Editing a minibinder against the DNA-binding protein HB1

The starting design was a 66-residue minibinder that laid its third beta strand alongside a strand of the target, the DNA-binding protein HB1 from Actinomycetes. All structures here were computed, and every effect on binding is a prediction drawn from them, not a measurement.

Target sequence: MSVNRTELIAAIADRSGLSKSDADKAIAALQEVLVDSLSKGEAVKITGLLSVERTERAARKGRNPRTGDEIEIPAGYGVKISAGSNLKKAVSNK

Starting binder sequence: SEFLRRAYEAALAAAEEEARENGLVVLMVDVGLNEEGNLLVDIVYADKNDEHAKRVVILEFDFGHQ

Structure prediction before any mutation:
Amino acid sequence: MSVNRTELIAAIADRSGLSKSDADKAIAALQEVLVDSLSKGEAVKITGLLSVERTERAARKGRNPRTGDEIEIPAGYGVKISAGSNLKKAVSNK
Amino acid sequence: SEFLRRAYEAALAAAEEEARENGLVVLMVDVGLNEEGNLLVDIVYADKNDEHAKRVVILEFDFGHQ
């Protein structure tokens, strides 16, 4: 069972004292900030929670597993997501 | 490994949905661990109308086991 966006917003509003409308706006703004920062090559690091950063990958060759054809994979950007310490602690059952 | 198999299945499903929504074809989905032990997901698309117009998506996940 998972928490969807609506449930997450309600939980944030309840814990913070914000209205659901304001909590929703904050989450939407978080997405926009992440997108804008990564488009500029800037990492976003939320200590204890997570970090998100843009990575680079050089051009390389691969193989289409359906056809066996060699494919050329151009250089590009990737996204790296790293778990923060509070998340790692939360799932530790010791 | 069961973890990598599940990661591959999730990546493939997401790639197929993205391709359907954007007029692309999935050429490759590659899932594995890099030298740091992080999960690396590589997805290559091509435009349905131009097989030479490729788009590459690279995702890396550090779950802190290193």

Along the paired strands, binder I58, E60 and D62 made backbone hydrogen bonds with target V79, I81 and A83. Binder E60 also formed a salt bridge with target K80, and binder F61 rested on target I81. Binder M28, V44 and V56 covered a nonpolar patch formed by target I71, I73 and P74, while binder D42 paired with target R57 and R60. Each trial edited the best design so far, initially this one.

1. D62→L replaced a binder aspartate that lay against target S82 and shared backbone hydrogen bonds with target I81 and A83. Predicted binding was much weaker, and the edit was dropped. The binder could no longer be placed reliably, so no new contacts could be read. Leucine can make the same backbone bonds, which suggests that the small, polar side chain itself suited this end of the strand.

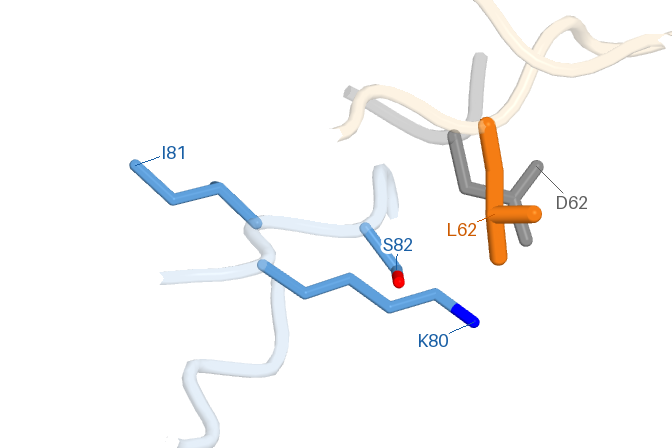
D62→L, with the old side chain in gray, the new one in orange, and target K80, I81 and S82 in blue. Dashes in these pictures mark polar contacts in a single prediction; only those that persist from model to model count as bonds in the text.

2. L12→Y changed a leucine in the binder's helix that had no lasting contact with the target. The modelled interface was essentially unchanged, and the starting design stayed. Tyrosine did not engage the target either, which probably explains the lack of effect.

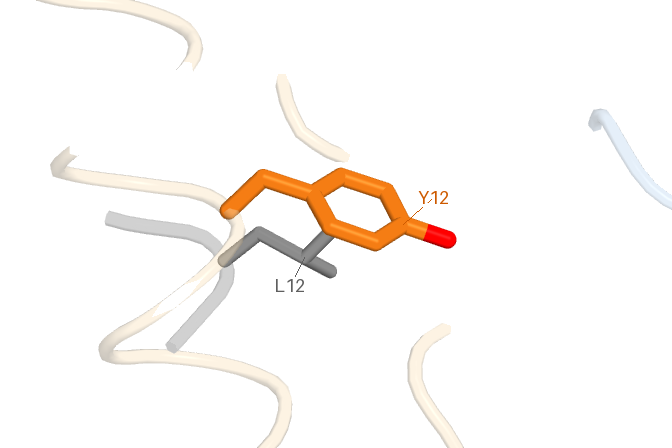
L12→Y, with no target residue near enough to be drawn.

3. M28→V and E60→Y were made together. The methionine, on the first strand, had touched target I71 and I73, and the glutamate had paired with target K80. The modelled interface deteriorated sharply, and neither edit was kept. No dependable pose emerged. Shorter reach toward the isoleucines and loss of the salt bridge are both plausible causes, but the trial could not separate them.

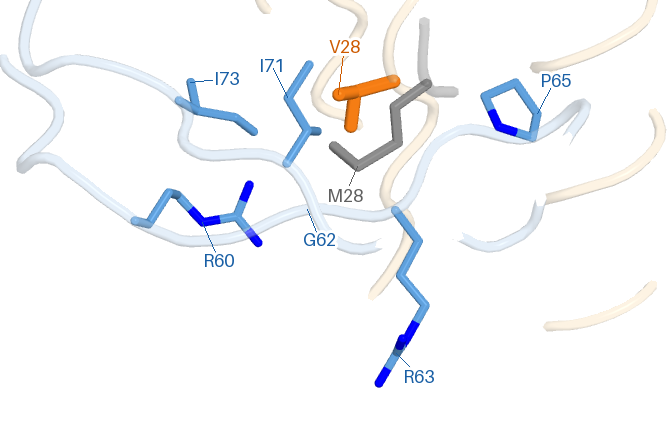
M28→V beside target R60, G62, R63, P65, I71 and I73.

4. K54→H and E60→K altered the third strand, where the lysine had grazed target I71 and E72 and the glutamate had its salt bridge to target K80. The pair was expected to reduce affinity greatly and was discarded. The binder's position was again uncertain. A lysine facing target K80 would turn attraction into repulsion, although the histidine may have contributed too.

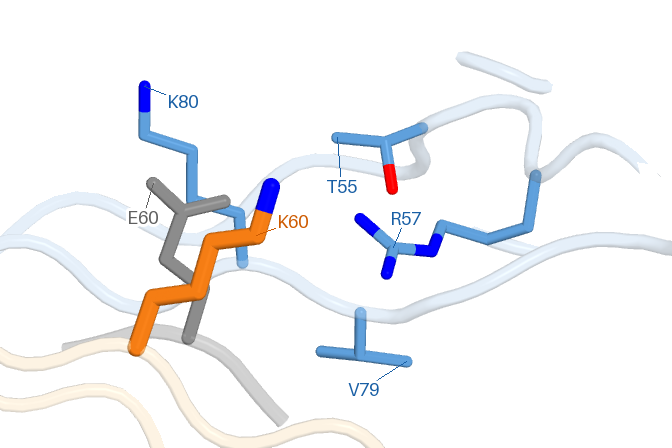
E60→K with target T55, R57, V79 and K80.

5. H52→D changed a loop residue with no stable target contact, and I58→Y changed a third-strand residue lying against target R57 and G78. Predicted binding was stronger, and this became the best design so far. Binder Y58 kept the backbone pairing with target V79 and the contact with R57, reached target I73 and G76, and hydrogen-bonded to the backbone of target P74. Binder D52 stayed out of contact. The tyrosine, with its broad ring and polar tip, is therefore the likelier source of the gain, though neither edit was tested alone.

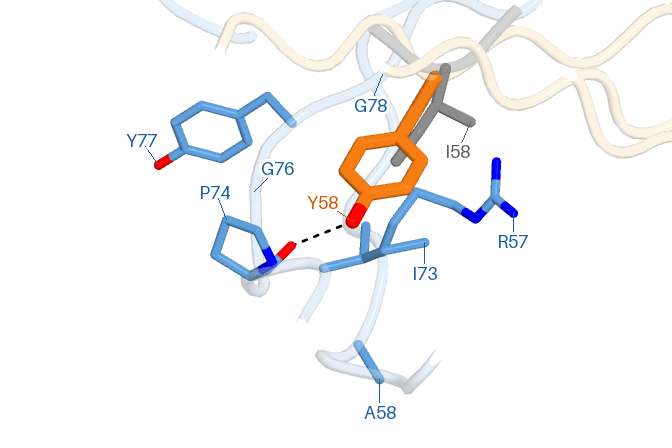
I58→Y among target R57, I73, P74, G76 and G78.

6. Y58→E removed that ring from target R57, I73 and G76, while L59→W enlarged a neighbor that only brushed target R57 and V79. The modelled interface deteriorated severely, and both edits were rejected. Binder E58 retained target R57 and the backbone pairing but lost the tyrosine's other contacts. Binder W59 lay on target V79 and I81. Target R57 gained a contact with binder V56 and lost its salt bridge to binder D42. Losing the tyrosine may have outweighed the new packing, or the tryptophan may itself have fitted poorly.

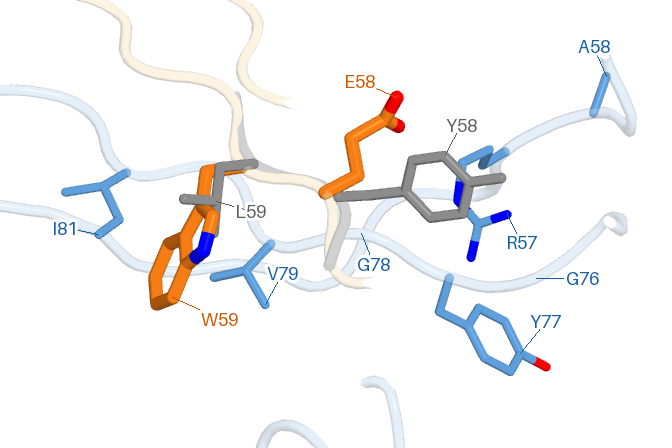
Y58→E and L59→W with target R57, G76, G78, V79 and I81.

7. G32→E added an acidic side chain at a first-strand position with no persistent target contact. Predicted binding stayed about level, and the edit was not carried forward. The glutamate found no steady partner, suggesting that negative charge offers little unless it can reach one of the target's basic residues.

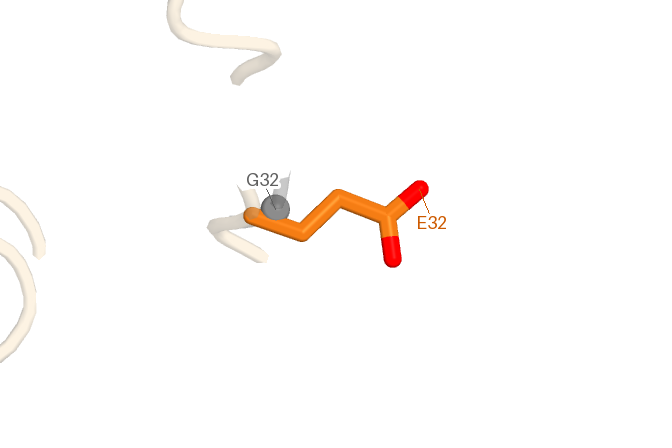
G32→E, with no target residue within drawing distance.

8. V44→S and F61→L changed two nonpolar contacts, the second-strand valine on target I73 and the third-strand phenylalanine on target I81. Together they were expected to reduce affinity by a wide margin, and neither was retained. The model gave no trustworthy bound arrangement. Serine is polar and leucine is smaller than phenylalanine, so either could have left a target isoleucine poorly covered.

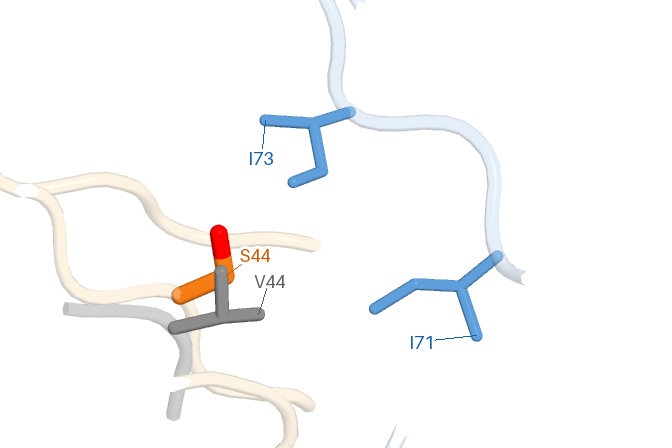
V44→S next to target I71 and I73.

9. D42→Y replaced the second-strand aspartate that formed salt bridges with target R57 and R60. Predicted binding was weaker, so the aspartate stayed. The tyrosine leaned on target R60, but those salt bridges were gone, as was one between binder E36 and target K80. The cost could have come from the ring's bulk, the lost charge pairing, or both.

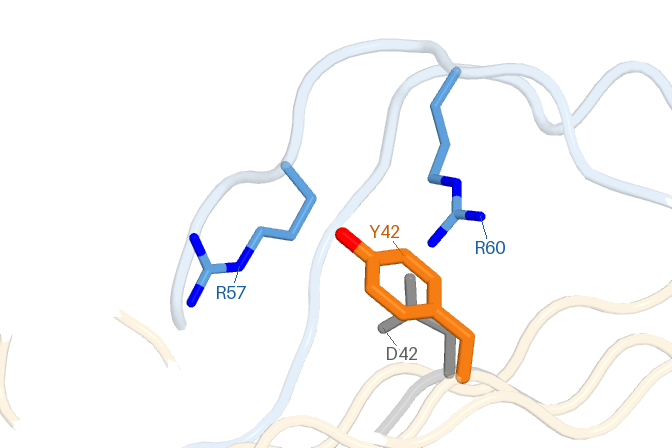
D42→Y with target R57 and R60.

10. D42→E lengthened the acid paired with target R57 and R60, and L59→K put a positive charge where leucine had lightly touched target R57 and V79. Much weaker predicted binding ruled the pair out. Binder E42 bridged only to target R60, and binder K59 skimmed target V79. Binder Y58 lost its hold on target I73, P74 and G76, while binder K54 met target P74 and binder E60 paired with target R57. The disturbance around the tyrosine may explain the decline, but it cannot be assigned to either edit.

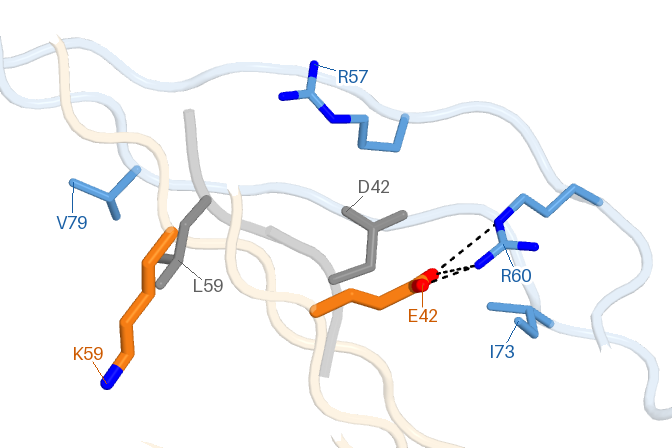
D42→E and L59→K with target R57, R60, I73 and V79.

11. D42→L exchanged the same partner of target R57 and R60 for a nonpolar residue of similar shape. Expected affinity hardly moved, and the best design so far kept its aspartate. Leucine rested against target R60 without salt bridges, and binder L27 gained contact with target I71. Binder M28 lost target I73, and binder V56 and Y58 lost target P74. Charge at position 42 thus appeared dispensable, making bulk a likelier explanation for the tyrosine's result there.

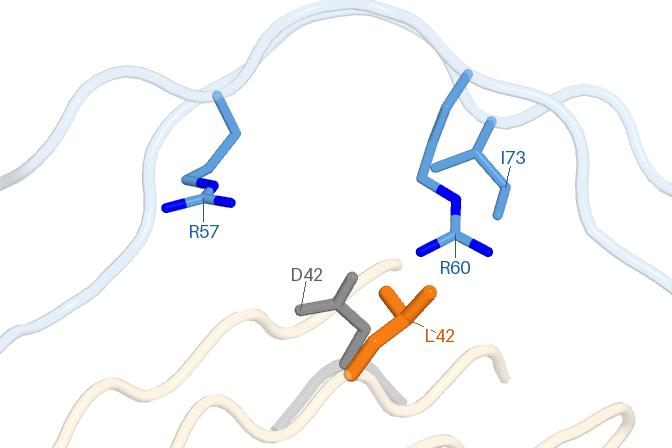
D42→L near target R57, R60 and I73.

12. L40→A shortened a second-strand leucine that made only glancing contact with target R57. The modelled interface deteriorated, and the edit was set aside. Alanine had no consistent target contact, and binder V56 came away from target I73. The leucine may have supported neighboring side chains more than its slight direct contact implied.

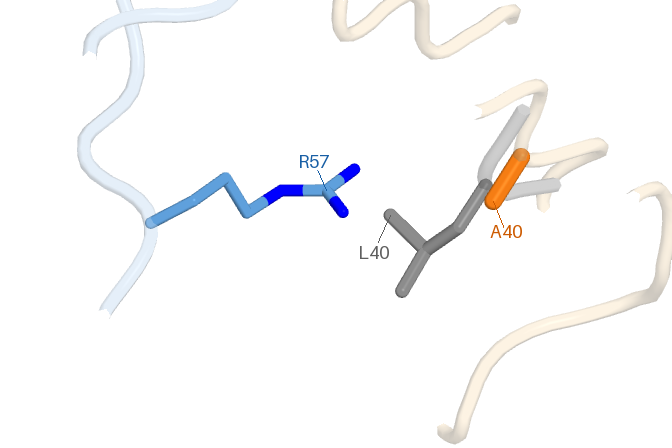
L40→A beside target R57.

13. M28→G removed a side chain that by then lay against target G62, R63, I71 and I73. With it, Y58→F took the hydroxyl from the residue bonded to the backbone of target P74. The combination was expected to reduce affinity and was not adopted. Glycine only skimmed target R63, N64, P65 and I71, although binder V44 picked up target I71. Phenylalanine kept the ring contacts and added target Y77 and G78, but lost the bond to P74. Either that bond or the methionine's packing could account for the difference.

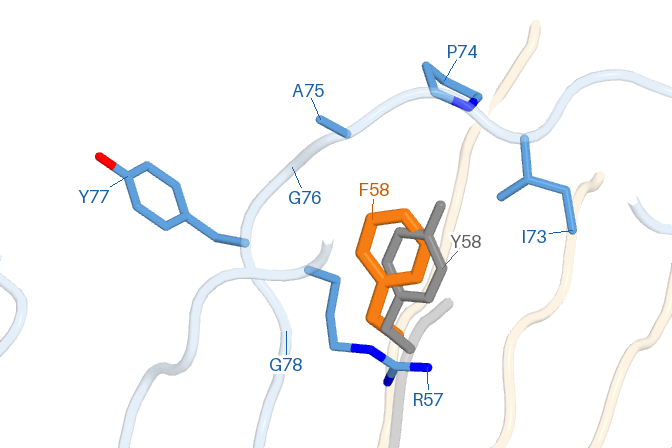
Y58→F among target R57, I73, P74, G76, Y77 and G78.

14. V56→F enlarged a third-strand valine that sat on target I73 and P74. The modelled interface improved, and the edit joined D52 and Y58 in the best design so far. Phenylalanine touched the same target residues. In addition, binder V44 reached target I71, binder Y58 reached target G78, and the backbone of binder L59 hydrogen-bonded to target R57. The ring probably covered the nonpolar patch more fully and helped its neighbors settle against the target.

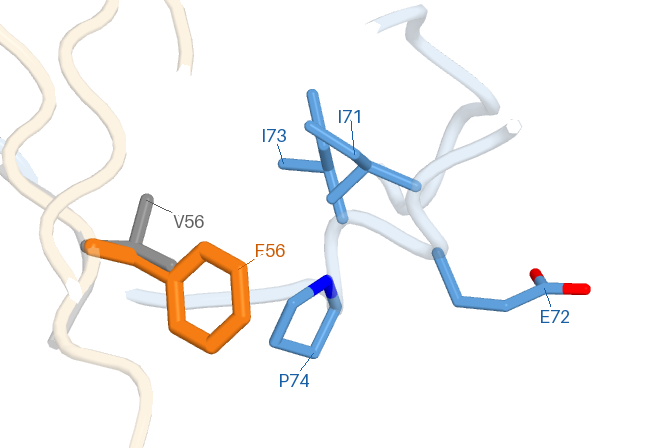
V56→F with target I71, E72, I73 and P74.

15. F61→S put a small polar residue in place of the ring on target I81. Predicted binding was far weaker, and the phenylalanine was retained. Serine made no lasting contact, and binder D62 lost its backbone bond to target A83. Farther away, binder M28 left target I71 and binder Y58 left target G78. This single edit suggests that nonpolar packing at position 61 anchored the end of the paired strands.

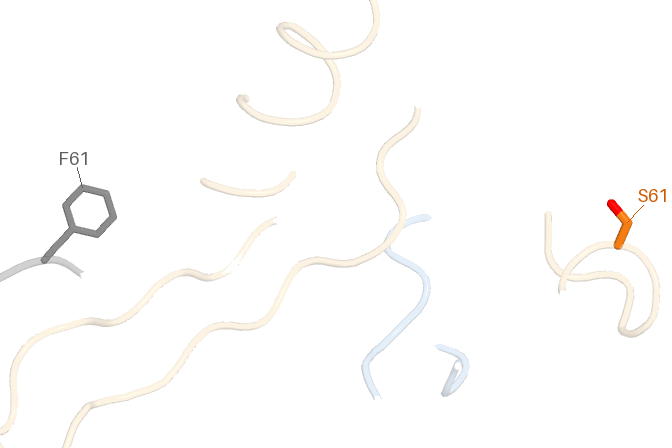
F61→S, with the old binder laid onto the new pose and no target residue close enough to be drawn.

16. F56→I and Y58→P replaced the ring on target I73 and P74 and the ring against target R57, I73, G76 and G78. The modelled interface deteriorated markedly, and both edits were dropped. Isoleucine still touched target I73 and P74. Proline kept target R57, G78 and a backbone bond with V79, but lost I73, G76 and the bond to P74. Binder M28 and V44 also lost target I73, and binder L40 lost target R57. Smaller side chains probably loosened the whole patch, and proline may also have strained the strand.

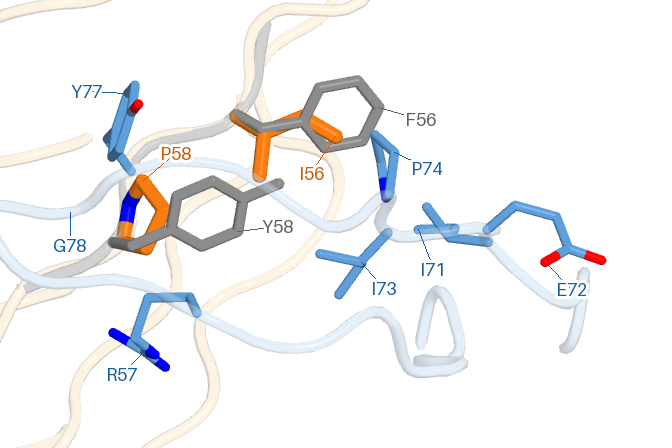
Y58→P and F56→I with target R57, I71, I73, P74 and G78.

The best design overall came from trial 14 and carried H52→D, V56→F and I58→Y. Its predicted binding was much stronger than that of the starting design, and its interface was modelled with confidence.

Final binder sequence: SEFLRRAYEAALAAAEEEARENGLVVLMVDVGLNEEGNLLVDIVYADKNDEDAKRFVYLEFDFGHQ

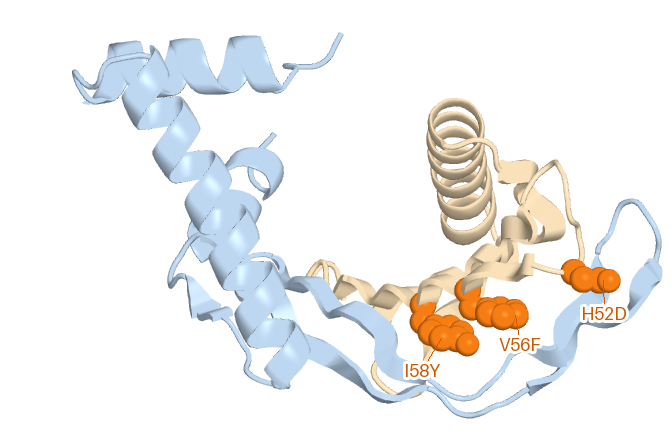
The whole final complex, with the target in pale blue, the binder in pale orange, and side chains that differ from the start as orange spheres.

The predictions favored a binder strand whose positions 58, 60 and 62 paired with the backbone of target V79, I81 and A83, supported by aromatic side chains. Binder F56 covered target I73 and P74, and binder F61 covered target I81, each backed by a single-edit trial. Binder Y58 combined broad packing with a hydrogen bond to target P74, although it was only ever changed alongside another residue. Nonpolar M28 and V44 on the binder completed the cover over target I71 and I73, with the same caveat, and binder L40 did better than alanine beside target R57.

Acidic residues appeared useful only at particular sites. The models preferred aspartate to leucine at binder position 62, and the paired edits were consistent with keeping binder E60 opposite target K80. Binder position 42 accepted compact aspartate or leucine but fared worse with tyrosine. The predictions argued against shrinking the nonpolar contacts or making them polar and, less directly, against proline in the pairing strand or lysines facing the target's basic residues.